# Reading an antibody's grip on a DjlA domain, one mutation at a time

The target is the N-terminal domain of a DjlA co-chaperone from Flavobacteriaceae, a compact and mostly helical protein. The antibody covers a patch with three different characters. One part is greasy and aromatic, built from Y20, V24, Y26, I61, A101 and L102. One is acidic: D25, D57, E94, D96 and E99. The third is a stretch from F52 to N56 that offers exposed backbone. Every structure and every binding effect described here is computed; nothing has been measured in a laboratory.

Target sequence: MSDFKTTWTQKELSAYLLLYCANVDYIESEEEVEMIRAKVDPAEYKSIHKEFEHDNDYQSIQKIQAAVERLGLSKTHIDIMIAEMKALFVADGEFDATEHALFNGIKKLLEEQ

Starting antibody, VH then VL: VH: EVQLQQSGPVLVKPGASVKISCKASGYTFTNYIMHWVRQSNGKSLEWIGRIQPKDGKTSYKHNFKDKASLTVDKSSSTAYMELHSLTSEDSAVYYCARNNLPYWGQGTTLTVSS VL: QAVVTQESALTTSPGETVTLTCRSSTGAGSNKQFANWVQEKPDHLFTGLIAGSFIQLPGVPARFSGSLIGDKAALTITGAQTEDEAIYFCALRYGDLLVFGGGTKLTVL

Residues are numbered sequentially along each chain, with H: for the heavy chain and L: for the light chain; residues without a prefix belong to the target. In the starting model, the heavy chain reaches E94, D96 and E99 through CDR-H1 and CDR-H3, while the light chain covers the helices around Y20, D57 and G105. Each candidate below changes the running best, which is replaced only when a candidate is predicted to bind better.

## CDR-L1 and CDR-L2 over the helices

The first candidate carries L:S53R + L:F54Y, neighbors in CDR-L2. It is predicted to impair binding severely, so the starting antibody remains the running best. Originally, L:S53 hydrogen-bonds to D57 and L:F54 packs against I61 and G105. Neither replacement can be placed reliably in the model, so the contacts don't explain the drop, and the pair can't be split into separate effects.

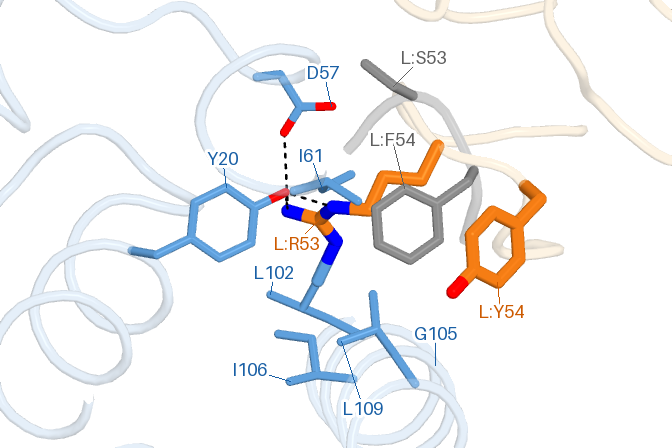
L:S53R and L:F54Y near target residues D57, I61, L102 and G105, with old side chains in gray, new ones in orange and the target in blue. Dashes in these pictures mark polar contacts in a single prediction; the text follows the consensus of the predictions, so the two can differ.

Next comes L:N31G + L:Q56E, in CDR-L1 and CDR-L2. Predicted affinity is essentially unchanged, and neither mutation is kept. L:N31 packs on H54 and shares a backbone-to-backbone hydrogen bond with N56; glycine loses the side-chain packing but makes a similar backbone bond to H54. L:Q56 only grazes A101, and so does the glutamate. The asparagine side chain may therefore contribute little, though a paired test can't settle that.

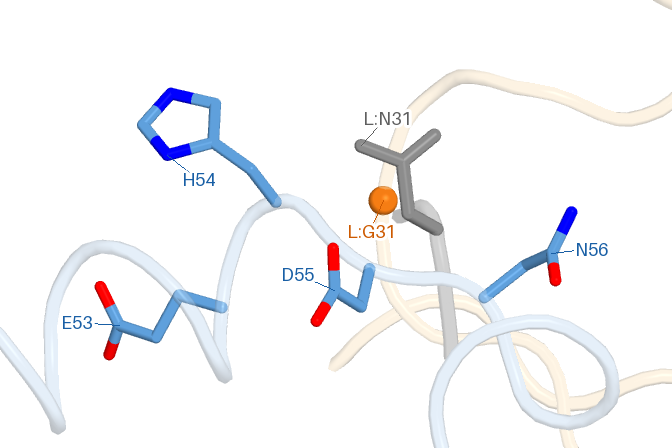
L:N31G beside target residues E53, H54, D55 and N56.

On the heavy chain, H:N31H + H:R50G also leaves predicted binding about where it was, and the running best stands. H:N31 hydrogen-bonds to E94, whereas the histidine packs against G93 and E94. H:R50 sits at the margin of Y26, and glycine has no lasting contact there. One kind of contact with E94 seems to stand in for another, while an arginine at the margin had little to lose.

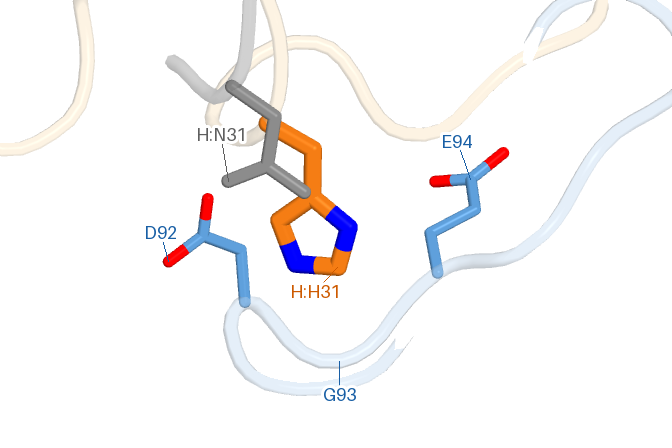
H:N31H beside target residues D92, G93 and E94.

L:N31I returns to CDR-L1 as a single mutation. It is predicted to improve binding and becomes the new running best. Yet isoleucine gives up both the packing on H54 and the backbone bond to N56, and merely brushes N56. Elsewhere, H:Y32 now packs on E94 and H:H35 on Y26, but these lie on the other chain. The local contacts don't account for the gain; they show only that the asparagine's contacts were not essential in the prediction.

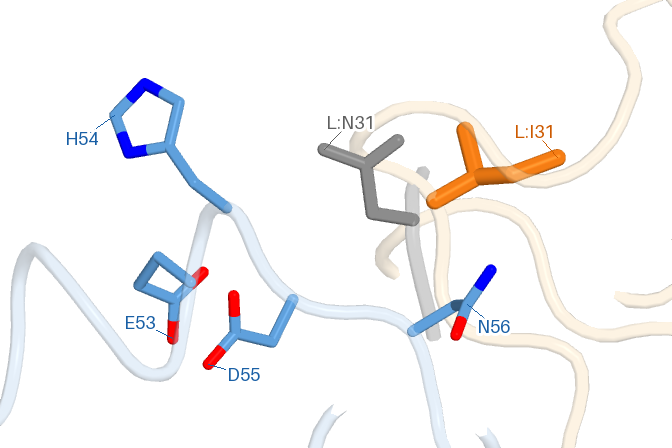
L:N31I beside target residues E53, H54, D55 and N56.

## CDR-H3 at D25, and the light-chain edge

H:N99L changes the middle of CDR-H3. This candidate is expected to be a far weaker binder, and the asparagine stays. The side chain of H:N99 hydrogen-bonds to the backbone of D25 and packs on Y26. Leucine still packs on both residues but can't form that hydrogen bond. Losing a polar partner, with grease set against an acidic residue instead, is a plausible reason for the drop.

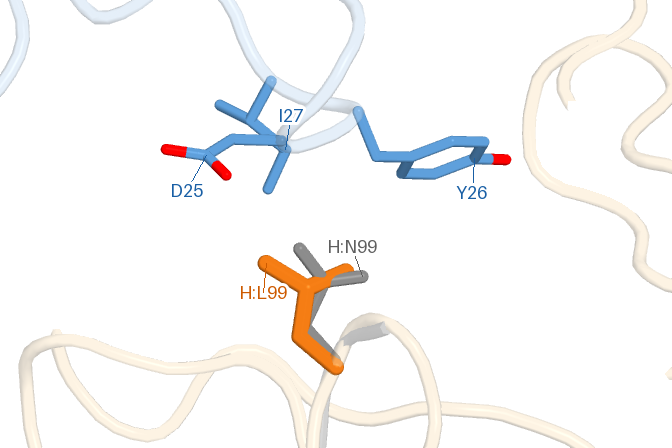
H:N99L beside target residues D25, Y26 and I27.

L:G29D + L:I55G pairs a CDR-L1 mutation with one in CDR-L2. Predicted affinity rises, and both mutations are carried forward. L:G29 skims H54, N56 and Q59; aspartate touches only N56, and lightly. L:I55 packs on A101 and L102, while glycine hardly reaches A101 and G105. The backbone of L:Q33 gains a hydrogen bond to D57, but L:S53 loses its own bond to that residue. This balance doesn't explain the improvement, and neither mutation can claim it alone.

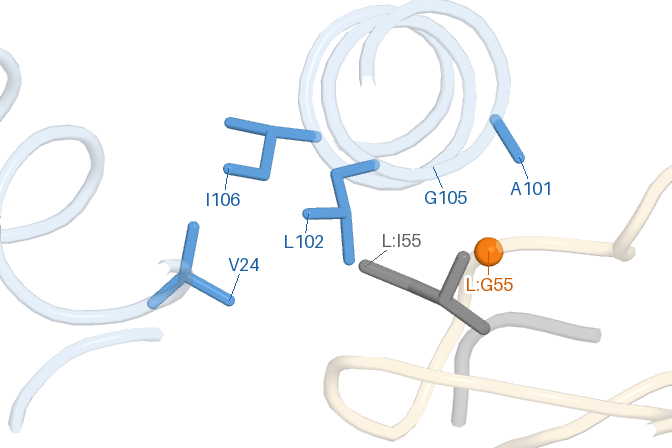
L:I55G near target residues V24, A101, L102, G105 and I106.

With H:Y27L + L:L97K, predicted binding barely moves, so both are dropped. H:Y27 lightly touches E94 and L:L97 lightly touches Y26; their replacements make no lasting contact. Meanwhile, H:Y32 shifts from E99 toward D96. Both positions seem too peripheral for their side chains to matter much.

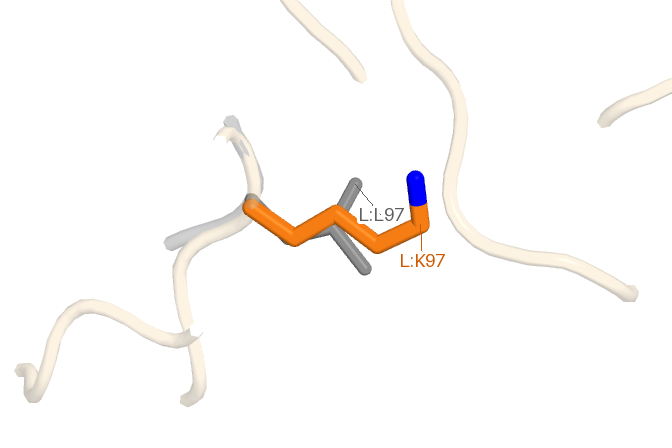
L:L97K, with no target residue close enough to be drawn.

## The acidic rim and Y26

H:N100R + L:D29S tests a positive charge in CDR-H3 alongside a smaller polar residue in CDR-L1. The pair is predicted to impair binding, and the running best is unchanged. H:N100 hydrogen-bonds to D25. Arginine forms a salt bridge with D25, packs on it and hydrogen-bonds to the backbone of V24, while the backbone of L:S29 gains a hydrogen bond to N56. On paper this is a richer interface, so the contacts don't explain the loss. Opposite charges meeting is no guarantee of a better prediction.

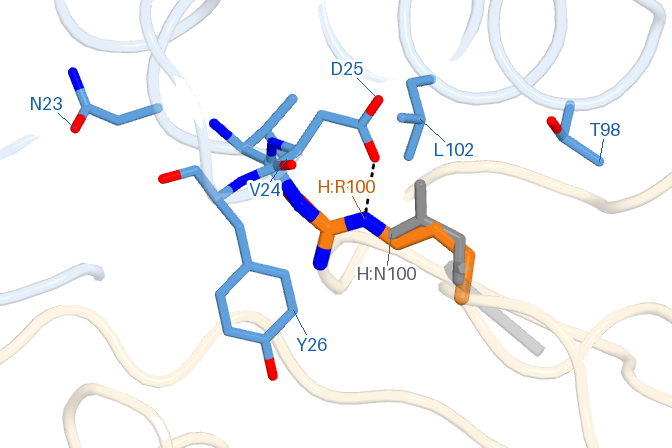
H:N100R beside target residues V24, D25, Y26, T98 and L102.

H:Y27L + L:G95K revisits the edge of the heavy chain together with CDR-L3. The predicted effect is negligible, and neither mutation is adopted. H:L27 loses the light touch on E94, and L:K95 grazes Y26 just as glycine did. H:Y32 again trades its E99 contacts for D96. The lysine's charge seems to find no useful partner out here.

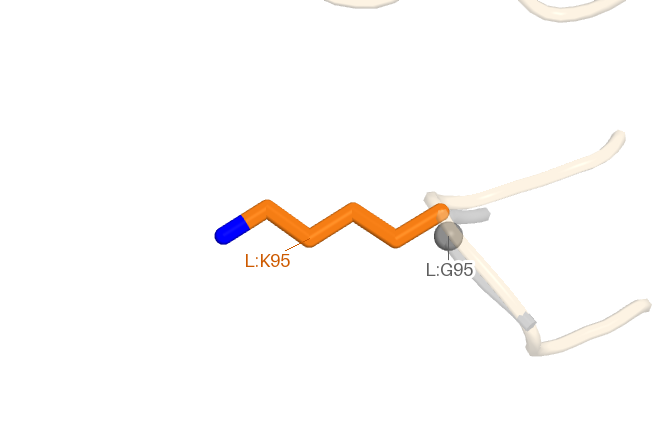
L:G95K, with no target residue close enough to be drawn.

H:I33G strips a CDR-H1 side chain back to nothing. Predicted affinity stays level, and isoleucine is retained. H:I33 packs on Y26; glycine cannot, and H:H35 lets go of Y26 as well. L:F34 gains packing on D57. The packing from H:I33 appears to add little in this prediction, even though Y26 is a large aromatic surface.

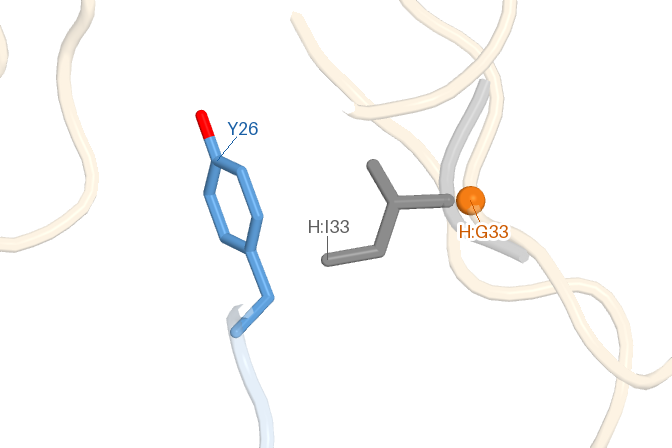
H:I33G beside target residue Y26.

## The Y20–V24 helix and the CDR-H3 tip

L:F34I + L:P58N alters CDR-L1 and CDR-L2. It is expected to be a much weaker binder, and both original residues stay. L:F34 packs on Y20, N23 and V24, and its backbone hydrogen-bonds to D57. Isoleucine keeps the backbone bond and V24 but loses Y20 and N23. L:N58 still packs on A97, as proline did. The smaller, non-aromatic side chain at L:34 is a likely contributor, but the pair doesn't isolate it.

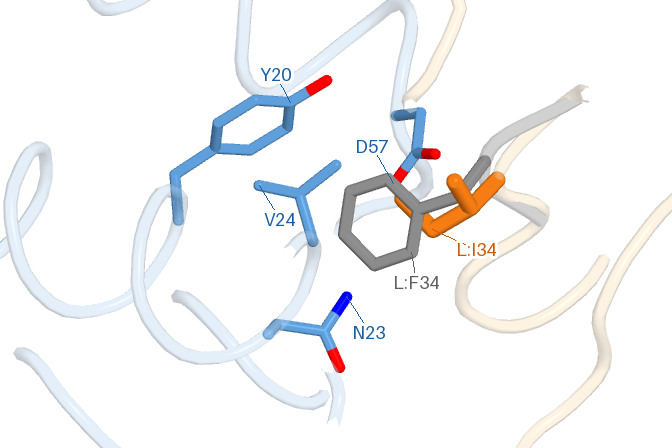
L:F34I beside target residues Y20, N23, V24 and D57.

H:N100F + L:Q33H puts an aromatic ring at the CDR-H3 tip and an imidazole in CDR-L1. The pair is predicted to improve binding, and together they enter the new running best. H:N100 offers a single hydrogen bond to D25; phenylalanine instead packs across D25, Y26, T98 and L102. L:H33 keeps the backbone bond to D57 that glutamine made. The broad aromatic contact is a reasonable explanation, although the histidine's share remains unknown.

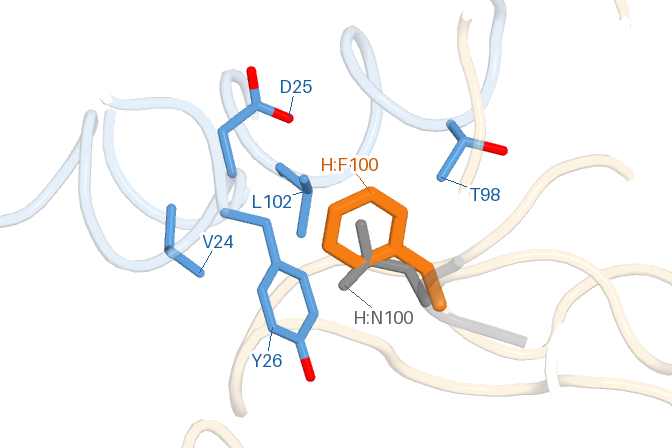
H:N100F beside target residues V24, D25, Y26, T98 and L102.

L:H33K + L:P58W follows in the light chain. Predicted affinity falls sharply, and neither mutation is kept. The side chain of L:K33 hydrogen-bonds to the backbone of F52 and D55 and packs on F52, N56 and D57, but neighboring L:K32 loses its own bond to F52. L:W58 still packs on A97. H:F100 also loses Y26, picking up V24. The new lysine may partly displace its neighbor's work rather than add to it, though the tryptophan could be equally to blame.

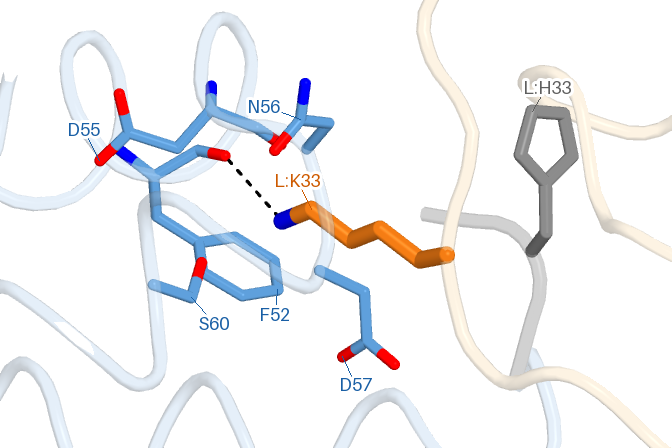
L:H33K beside target residues F52, D55, N56, D57 and S60.

## CDR-L3, and the two phenylalanines

L:G95V makes no appreciable difference to predicted binding, and glycine stays. Both residues only skim Y26. H:T28 drops its hydrogen bond to E94 in this model, without a visible penalty. A somewhat larger greasy side chain seems to have nothing to grip at this edge.

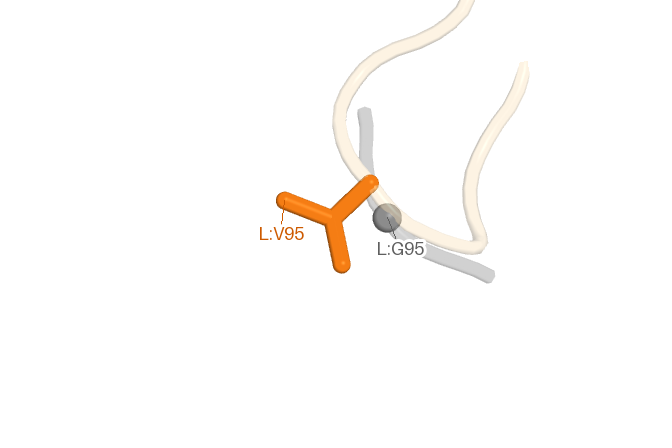
L:G95V, with no target residue close enough to be drawn.

H:F100L + L:F34I replaces two aromatic residues with aliphatic ones. The result is predicted to be a far weaker binder, and both phenylalanines are retained. H:L100 keeps T98 and L102 but loses D25 and Y26; L:I34 keeps N23, V24 and the backbone bond to D57 but loses Y20. Contacts from CDR-H1 to E94 and Y26 disappear too. Reduced aromatic surface is a likely cause, but its cost can't be divided between the two positions.

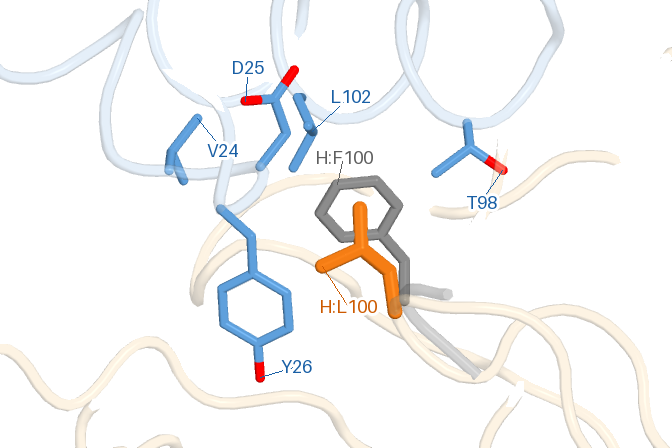
H:F100L beside target residues V24, D25, Y26, T98 and L102.

H:T28N + L:G95W leaves predicted affinity about the same, and the running best holds. H:T28 hydrogen-bonds to E94, while asparagine barely meets it. L:W95, despite its size, skims Y26 no more closely than glycine. Bulk alone seems to buy nothing at L:95.

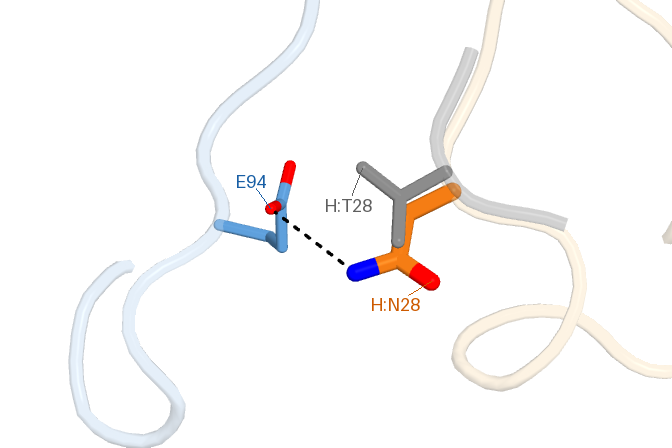
H:T28N beside target residue E94.

L:F34V tests that CDR-L1 position on its own. It is predicted to impair binding, and phenylalanine stays. Valine packs only on V24, giving up Y20, N23 and the backbone bond to D57; L:K32 also loses its packing on N56 and D57. With no second mutation to share the blame, valine's small, non-aromatic side chain is the likely culprit.

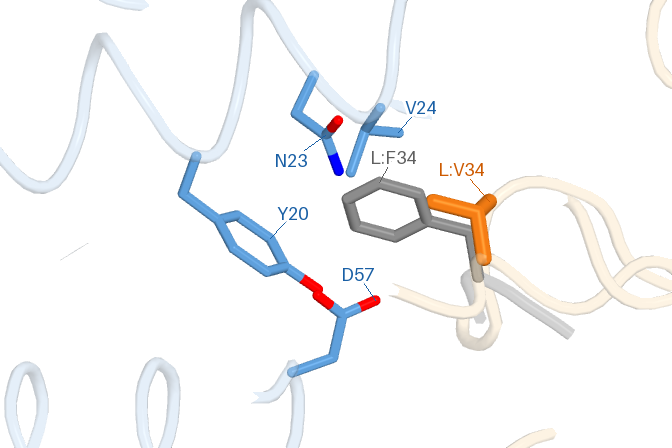
L:F34V beside target residues Y20, N23, V24 and D57.

## The best design

The overall best is the candidate that introduced H:N100F + L:Q33H, on top of L:N31I, L:G29D and L:I55G. It is predicted to bind far better than the starting antibody.

Best design, VH then VL: VH: EVQLQQSGPVLVKPGASVKISCKASGYTFTNYIMHWVRQSNGKSLEWIGRIQPKDGKTSYKHNFKDKASLTVDKSSSTAYMELHSLTSEDSAVYYCARNFLPYWGQGTTLTVSS VL: QAVVTQESALTTSPGETVTLTCRSSTGADSIKHFANWVQEKPDHLFTGLIAGSFGQLPGVPARFSGSLIGDKAALTITGAQTEDEAIYFCALRYGDLLVFGGGTKLTVL

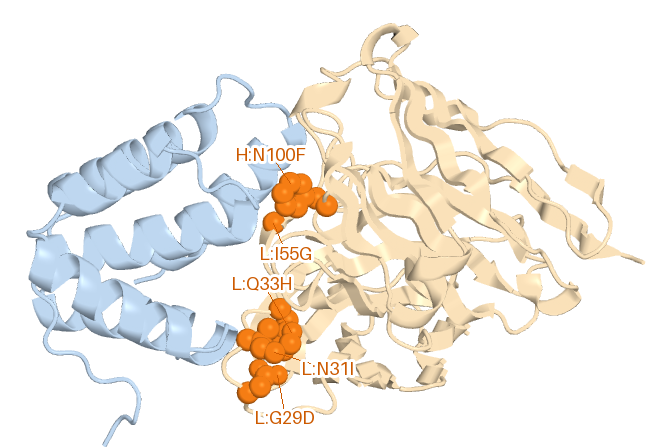
The whole complex, with the target in pale blue, the antibody in pale orange and the side chains that differ from the start shown as orange spheres.

## What this target wants from a binder

The predictions favor a large aromatic side chain at L:34, against Y20, N23 and V24. Valine alone weakens the prediction, and isoleucine appears only in candidates that fare badly. They also favor phenylalanine at H:100, spanning D25, Y26, T98 and L102, although its gain arrived alongside L:Q33H. At H:99, asparagine is preferred to leucine. Its hydrogen bond to D25 is absent from the best model, where it packs on Y26, so the polar explanation remains tentative.

Around these, the best model keeps H:R98 in a salt bridge with D96, and L:K32 bonded to the backbone of F52 and D55. Neither residue was mutated, so their importance is inferred from contacts alone.

Isoleucine suits L:31 in the predictions, for reasons the contacts don't reveal. Aspartate at L:29 with glycine at L:55 also helps, but only as a tested pair. The edge is forgiving: H:33 tolerates glycine and L:95 tolerates valine, while changes at H:27, H:28 and L:97 show little effect in pairs.

What to avoid is shrinking the aromatic residue at L:34 or putting leucine at H:99. Be wary, too, of arginine at H:100, lysine at L:33, changes at L:58, and the L:S53R + L:F54Y pair; each appears only in weaker-predicted combinations, so individual blame is unproven. The broader lesson is that more contacts, or a new salt bridge, need not mean stronger predicted binding.